# Designing a minibinder against a Chitinolyticbacter hemerythrin domain-containing protein

Target sequence: MPPTATSSRVASTAVPETARDQVFDLLRSEHRHIRQAFRDVDRFGSSSLQGVELVARTCAALEAHIRLEEELFYPVARTGWRASALVDAAEVRYRGIKQLLTELKRMPADDARFNASFSVLAGYMRLQMREEENVLFKVLIHTPLHWQALFDAMRRRQAELVDEYCLALRRGKRALGPQLISSPSRSTP

Starting binder: MSRRLYELVKEYVMEKYGLSEEEAEEFMALFREKFRRRFGGEDASINYLEVFELIDEVYRELRRRR

In silico complex, binder last:
């Protein structure tokens, strides 16, 4: 039972495995879906009509995932024992990933570098996900963080981000979307 | 499932698959049922890609029924 006084050190208490496991499972589930999205883009080709849609969907998912982690998971994880340097590195890697995402969103699908740029982004994101699951989560497994509060906040934020990015995808009208890839035949002879 | 998400998904599938209003209503009825079963628990989490995976699943199922 945690002390309720202003003790400078928390007495040894069991970390609620269910809430901690729920946080890790939430993030692992997002990583699993992102990995599948990368495989789907590879299968269809990023420049095909289906591939263009999948790239846009994947980029939106990556942005939502990064926001979830930077807003909620990383600030809490950083307070864990021996975790601050790992979180610092993760945020630096995300800075680079976000720059690539911005560049991709401005790049026409027929740009000669589009496929390579997406492949590089996927590689960086795979590294990020592996470092989290194989190093950061293991460092945090015995840390008495406020896991239940974190899970509740992340689940709520996740639902908000789903709504936000579904709405933004409709409004974004990227030139590469089906309804935005019209060839206007305005030139009459 | 929120009303906003319902409307966005319905609009999306009508445009993507060229569905009539009747076909979209059939799609959304099955989608809402599966959404509730998959994400209706109080502790359930949902992410952006899962929405589209469920859309794809529902479309494949309806194609099989036809």
């Amino acid at each position: 039972m945690p002390p309720t006084a202003t003790s400078s050190r928390v007495a040894s208490t069991a970390v609620p495995e269910t809430a901690r496991d729920q946080v890790f499972d939430l993030l692992r589930s997002e990583h699993r879906h992102i990995r599948q999205a990368f495989r789907d883009v590879d299968r269809f080709g990023s420049s095909s009509l289906q591939g263009v849609e999948l790239v846009a969907r994947t980029c939106a998912a990556l942005e939502a995932h990064i926001r979830l982690e930077e807003e909620l998971f990383y600030p809490v994880a950083r307070t864990g024992w021996r975790a601050s340097a790992l979180v610092d590195a993760a945020e630096v890697r995300y800075r680079g990933i976000k720059q690539l995402l911005t560049e991709l969103k401005r790049m026409p699908a027929d740009d000669a570098r589009f496929n390579a740029s997406f492949s590089v982004l996927a590689g960086y994101m795979r590294l990020q996900m592996r470092e989290e699951e194989n190093v950061l989560f293991k460092v945090l497994i015995h840390t008495p963080l406020h896991w239940q509060a974190l899970f509740d906040a992340m689940r709520r934020r996740q639902a908000e981000l789903v709504d936000e990015y579904c709405l933004a995808l409709r409004r974004g009208k990227r030139a590469l979307g089906p309804q935005l890839i019209s060839s206007p035949s305005r030139s009459t002879p | 499932m929120s009303r906003r998400l319902y409307e966005l998904v319905k609009e999306y599938v009508m445009e993507k698959y060229g569905l009539s209003e009747e076909e979209a209503e059939e799609f959304m009825a099955l989608f809402r049922e599966k959404f509730r079963r998959r994400f209706g628990g109080e502790d359930a989490s949902i992410n952006y890609l899962e929405v589209f995976e469920l859309i794809d699943e529902v479309y494949r199922e309806l194609r099989r029924r036809r």

All structures and binding effects here are computed predictions, not measurements.

## Step 1

How is binding affected by S45D?

Result: Negatively, in the prediction. The binder's loop residue S45 rests against target L26, whereas aspartate meets target P108 in a different docking arrangement. The added charge may suit the original site poorly. The starting design remains the parent.

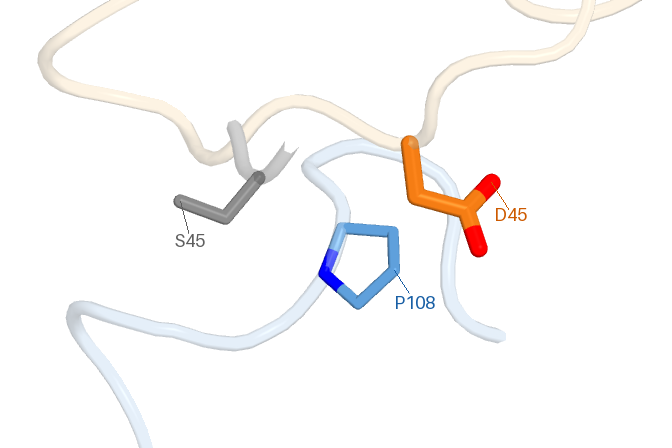
S45D near target P108, with the old binder laid onto the new pose (old side chain gray, new orange, target residues blue). Each close-up shows one of several predicted models, with close polar atoms joined by dashes; the discussion ignores those that don't recur across predictions.

## Step 2

What does Y48R do to recognition of the target?

Result: Predicted recognition suffers. Y48, in the binder's third helix, nestles among target R57, A60, A61, V162, Y165 and C166. With arginine, the binder cannot be placed reliably. A flexible, positive side chain probably substitutes poorly for a ring in this largely nonpolar pocket.

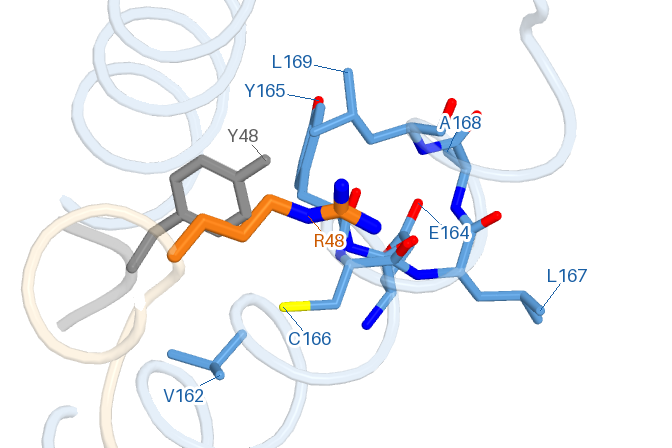
Y48R laid onto the parent's pose, near target V162, Y165 and C166.

## Step 3

Is N47L worth making?

Result: Probably not; binding is predicted to fall. The binder's loop residue N47 lies against target E30 and H33, and leucine leaves the docking uncertain. These polar neighbours may favor an amide over a hydrocarbon.

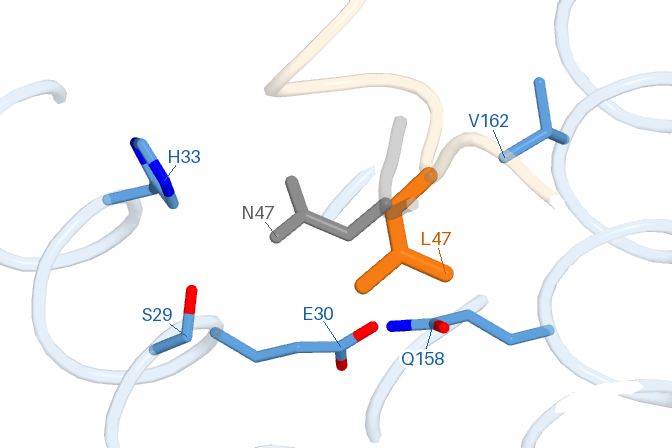
N47L laid onto the parent's pose, near target E30 and H33.

## Step 4

Is F52D affinity-enhancing, affinity-reducing or neutral?

Result: Strongly affinity-reducing, as modelled. F52, in the binder's third helix, leans on target R57. Aspartate could in principle pair with that arginine, yet no dependable complex emerges. The ring's broad surface seems to matter more than a complementary charge.

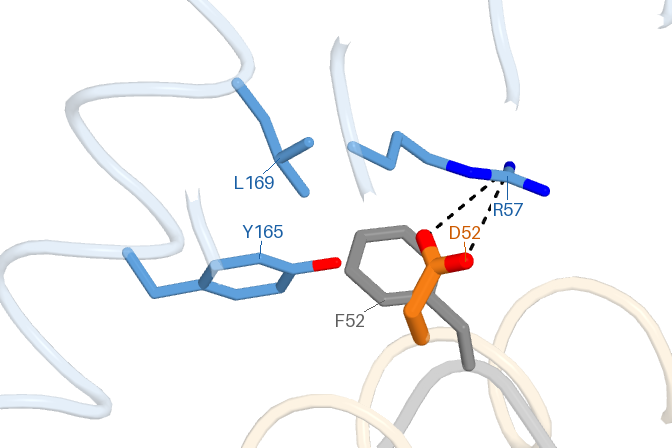
F52D with target R57, Y165 and L169.

## Step 5

How does binding respond to F39Y/E50A?

Result: Positively, by prediction. In the binder's third helix, A50 still touches target H33 but loses the glutamate's hydrogen bond to it, while binder N47 gains one. Position 39, in the second helix, has no consistent target contact with either ring. This comparison alone cannot apportion credit. The variant becomes the parent.

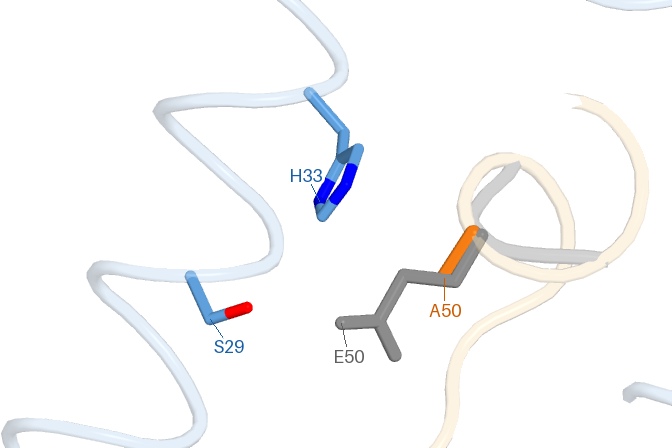
E50A with target S29 and H33.

## Step 6

What effect does E42D/E53R have on recognition?

Result: Computed recognition suffers badly. In the parent, the backbone of loop residue E42 hydrogen-bonds to target R155, and binder E53, in the third helix, hydrogen-bonds to target H33. The variant has no trustworthy placement. Charge reversal beside H33 is a plausible cause, but the shortened loop side chain may contribute.

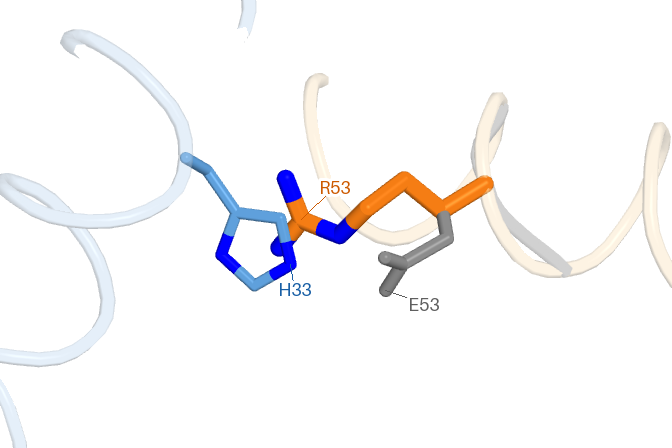
E53R laid onto the parent's pose, near target H33.

## Step 7

Would L5M be worthwhile?

Result: Probably not, as weaker binding is expected. L5, in the binder's first helix, only grazes target V162, D163 and C166, while methionine settles against them. Binder S2 gains a hydrogen bond to target D163, and binder R4 loses contact with it. These contacts do not explain the decline.

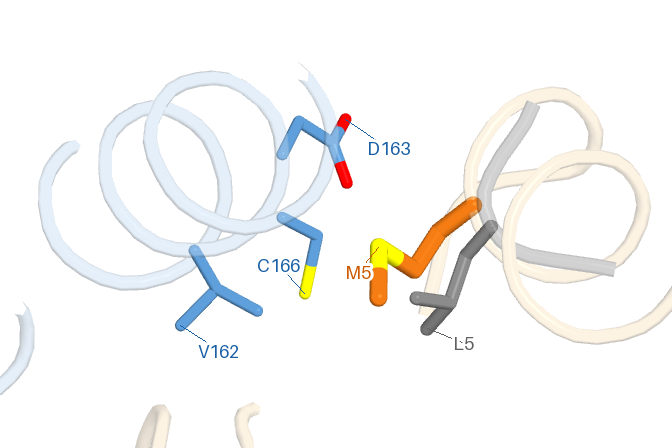
L5M with target V162, D163 and C166.

## Step 8

Does R4L/F52K enhance affinity, reduce it or leave it alone?

Result: It sharply reduces predicted affinity. In the parent, first-helix R4 touches target D163, and F52 lies against target R57 and L169. The variant's docking is unresolved. Lysine removes the ring and may repel R57, though the effect of R4L cannot be separated out.

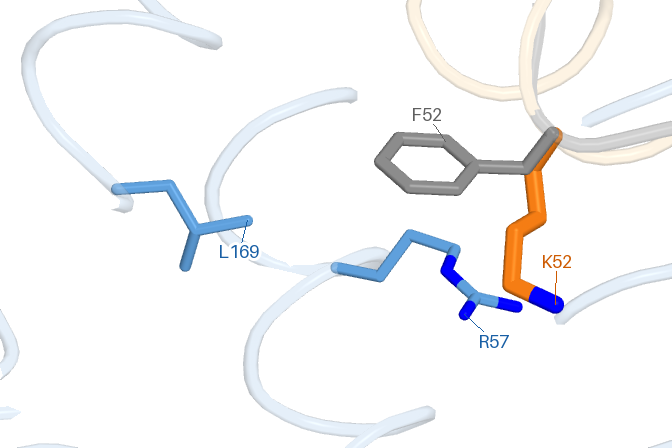
F52K laid onto the parent's pose, near target R57 and L169.

## Step 9

How is binding affected by A50E?

Result: Positively, according to the model. The restored glutamate touches target H33, as alanine does. Binder S2 gains a hydrogen bond to target D163 and binder L5 meets target V162 and C166, while the R4 contact with target D163 and the N47 hydrogen bond to target H33 disappear.

This new parent differs from the start only by F39Y. That points to the tyrosine as the source of the gain in step 5, although no direct contact accounts for it.

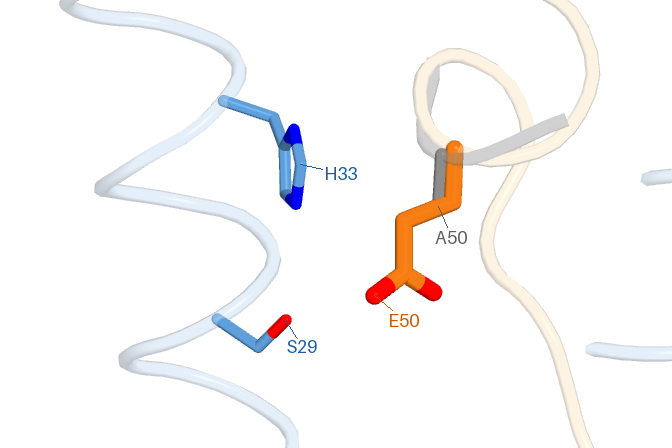
A50E with target S29 and H33.

## Step 10

How well does the binder recognise the target after N47S/L49F?

Result: Much less well, in the prediction. Binder N47 touches target E30, and L49, in the third helix, fits among target H33, I34, R57 and A61. The variant finds no convincing pose. Phenylalanine may crowd the leucine's site, or serine may support the loop less well.

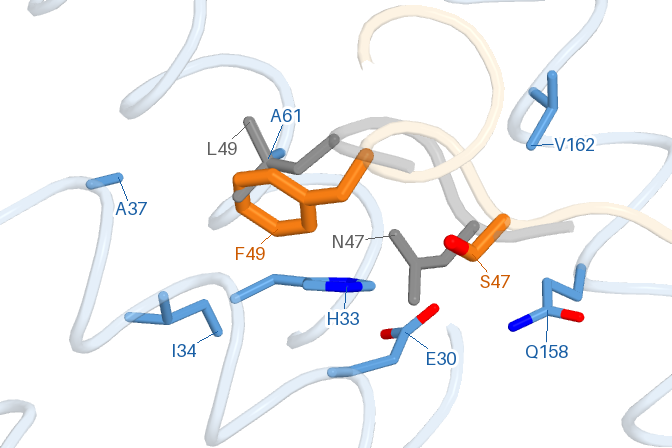
N47S/L49F with target E30, H33, I34 and A61.

## Step 11

Is L49E worth adopting?

Result: Probably not; modelled binding weakens. The binder docks differently, with glutamate merely brushing target K105 instead of occupying the leucine's site. Burying a charge beside target I34 and A61 is probably costly.

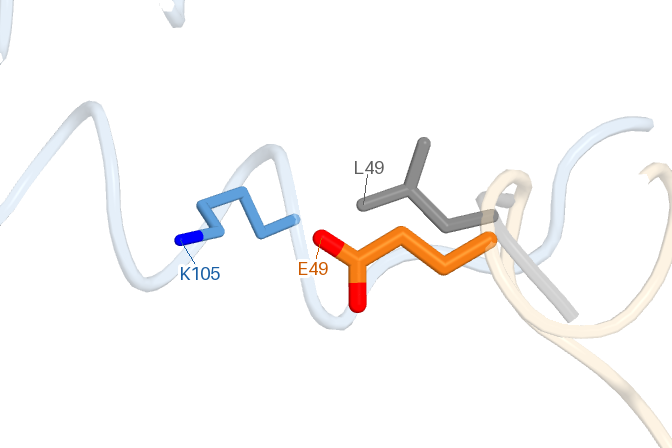
L49E near target K105, with the old binder laid onto the new pose.

## Step 12

Is E15D/E50D/F52N affinity-enhancing, affinity-reducing or neutral?

Result: Markedly affinity-reducing, as computed. In the parent, first-helix E15 forms a salt bridge with target K173, E50 touches target H33, and F52 covers target R57 and L169. The variant cannot be docked with confidence. The aspartates have less reach and asparagine lacks the ring, so any of these changes could contribute.

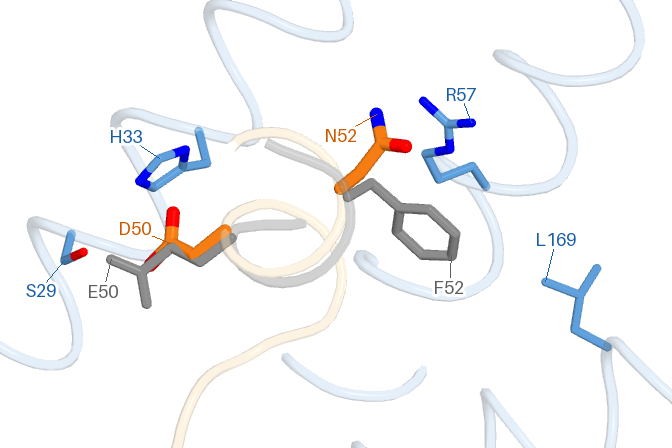
E50D/F52N laid onto the parent's pose, near target S29, H33, R57 and L169.

## Step 13

How does binding respond to L8F?

Result: Positively, in the model. L8, in the binder's first helix, contacts target C166, L167 and R170, and phenylalanine trades L167 for L169. The larger ring may cover this patch better, even though binder L5 loses target V162 and C166, and binder Y12 loses target L169. The variant becomes the parent.

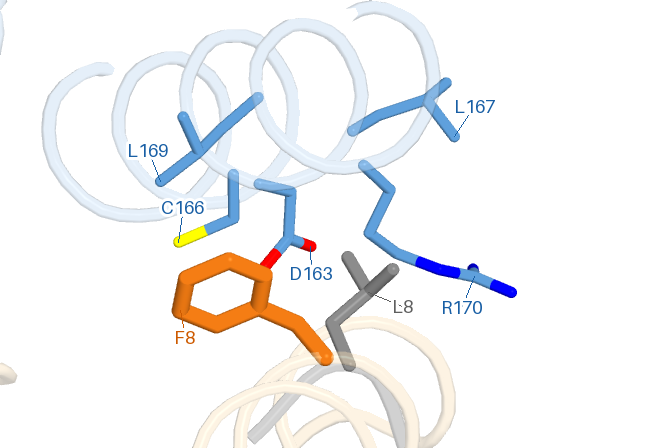
L8F with target C166, L167, L169 and R170.

## Step 14

What does Y48G/E50D do to recognition?

Result: Predicted recognition falls steeply. In the parent, Y48 fills its pocket between target R57 and Y165, while E50 hydrogen-bonds to target S29 and touches H33. The variant has no reliable binding position. Glycine would empty the pocket and could loosen the helix, though the shorter acid may also hurt.

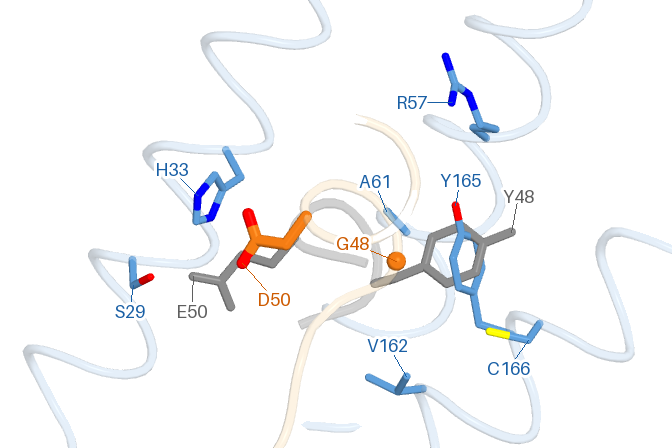
Y48G/E50D with target S29, H33, R57, A61 and Y165.

## Step 15

Is L49H/E50S worth it?

Result: Probably not; a large drop in binding is predicted. Binder H49 keeps target H33 and reaches A37, but loses the leucine's contacts with I34, R57 and A61. Binder S50 hydrogen-bonds to target H33, replacing the glutamate's bond to S29. Poor filling of the leucine's site is a likely explanation, although neither change is isolated.

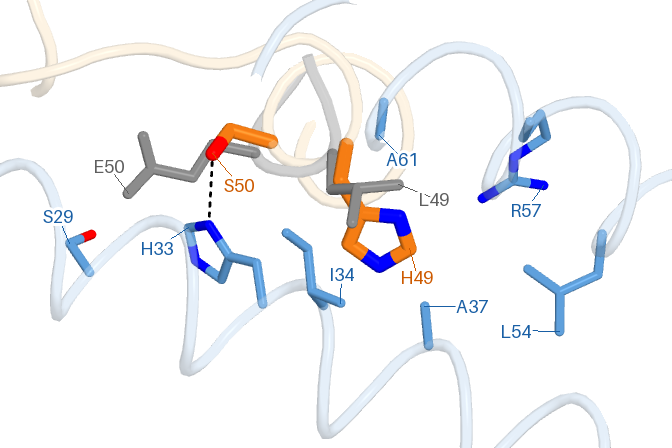
L49H/E50S with target S29, H33, I34, A37, R57 and A61.

## Step 16

Does F8L/Y12I/S45Q enhance affinity, reduce it or leave it alone?

Result: It enhances predicted affinity. Binder L8 returns to target C166 and L167, giving up L169 and R170. Nearby, binder I12 exchanges the tyrosine's hydrogen bonds with target E53 and R57 for nonpolar contact with C166 and L169. In the loop, Q45 keeps the serine's contact with target R155 and hydrogen bond to Q158, while also lying along Q158 and A159.

Elsewhere, binder L5 regains target V162 and C166, and E11 settles against target R170. The hydrogen bonds from binder S2 to target D163 and binder E50 to target S29 are lost. Broader packing may outweigh the missing bonds, but no single change can take the credit. All three are kept.

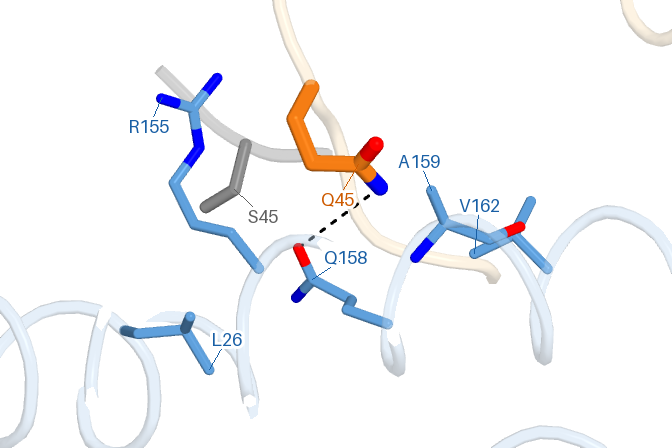
S45Q with target L26, R155, Q158, A159 and V162.

## What this target wants from a binder

The best design comes from step 16. It carries Y12I, F39Y and S45Q, has a confidently modelled interface, and is predicted to bind far better than the start.

Final binder: MSRRLYELVKEIVMEKYGLSEEEAEEFMALFREKFRRRYGGEDAQINYLEVFELIDEVYRELRRRR

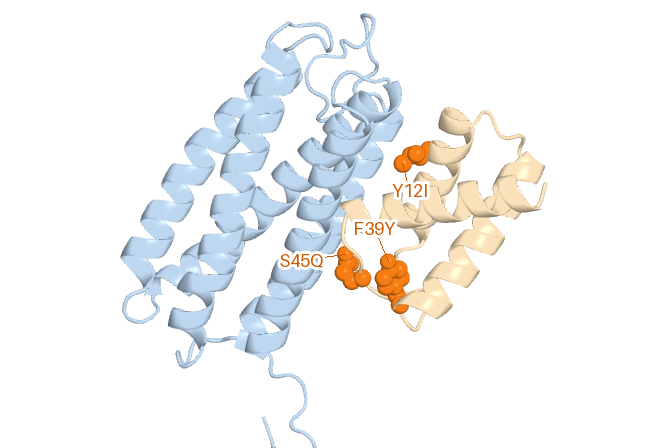
The final complex, with the target pale blue, the binder pale orange and side chains that differ from the start as orange spheres.

The predictions favor a hydrophobic core on the binder's third helix: aromatic Y48 in the pocket by target A60, A61 and Y165, aliphatic L49 against target I34 and A61, and aromatic F52 over target R57 and L169. Every variant altering these positions fares worse, so charged, small or polar replacements are best avoided, as is extra bulk at 49.

On the first helix, the predictions favor nonpolar cover around target C166, supplied by L5, L8 and I12. Leucine beats methionine at 5, while phenylalanine at 8 helps when tyrosine occupies 12.

The favored rim is polar. Binder N47 meets target E30, Q45 hydrogen-bonds to target Q158, and glutamates at 50 and 53 hydrogen-bond to target H33. Salt bridges join binder E11 and E15 to target R170, K16 to target E53, and D56 to target R57. Aspartate at 45 and leucine at 47 are disfavored, while Y39 appears to help without steadily touching the target.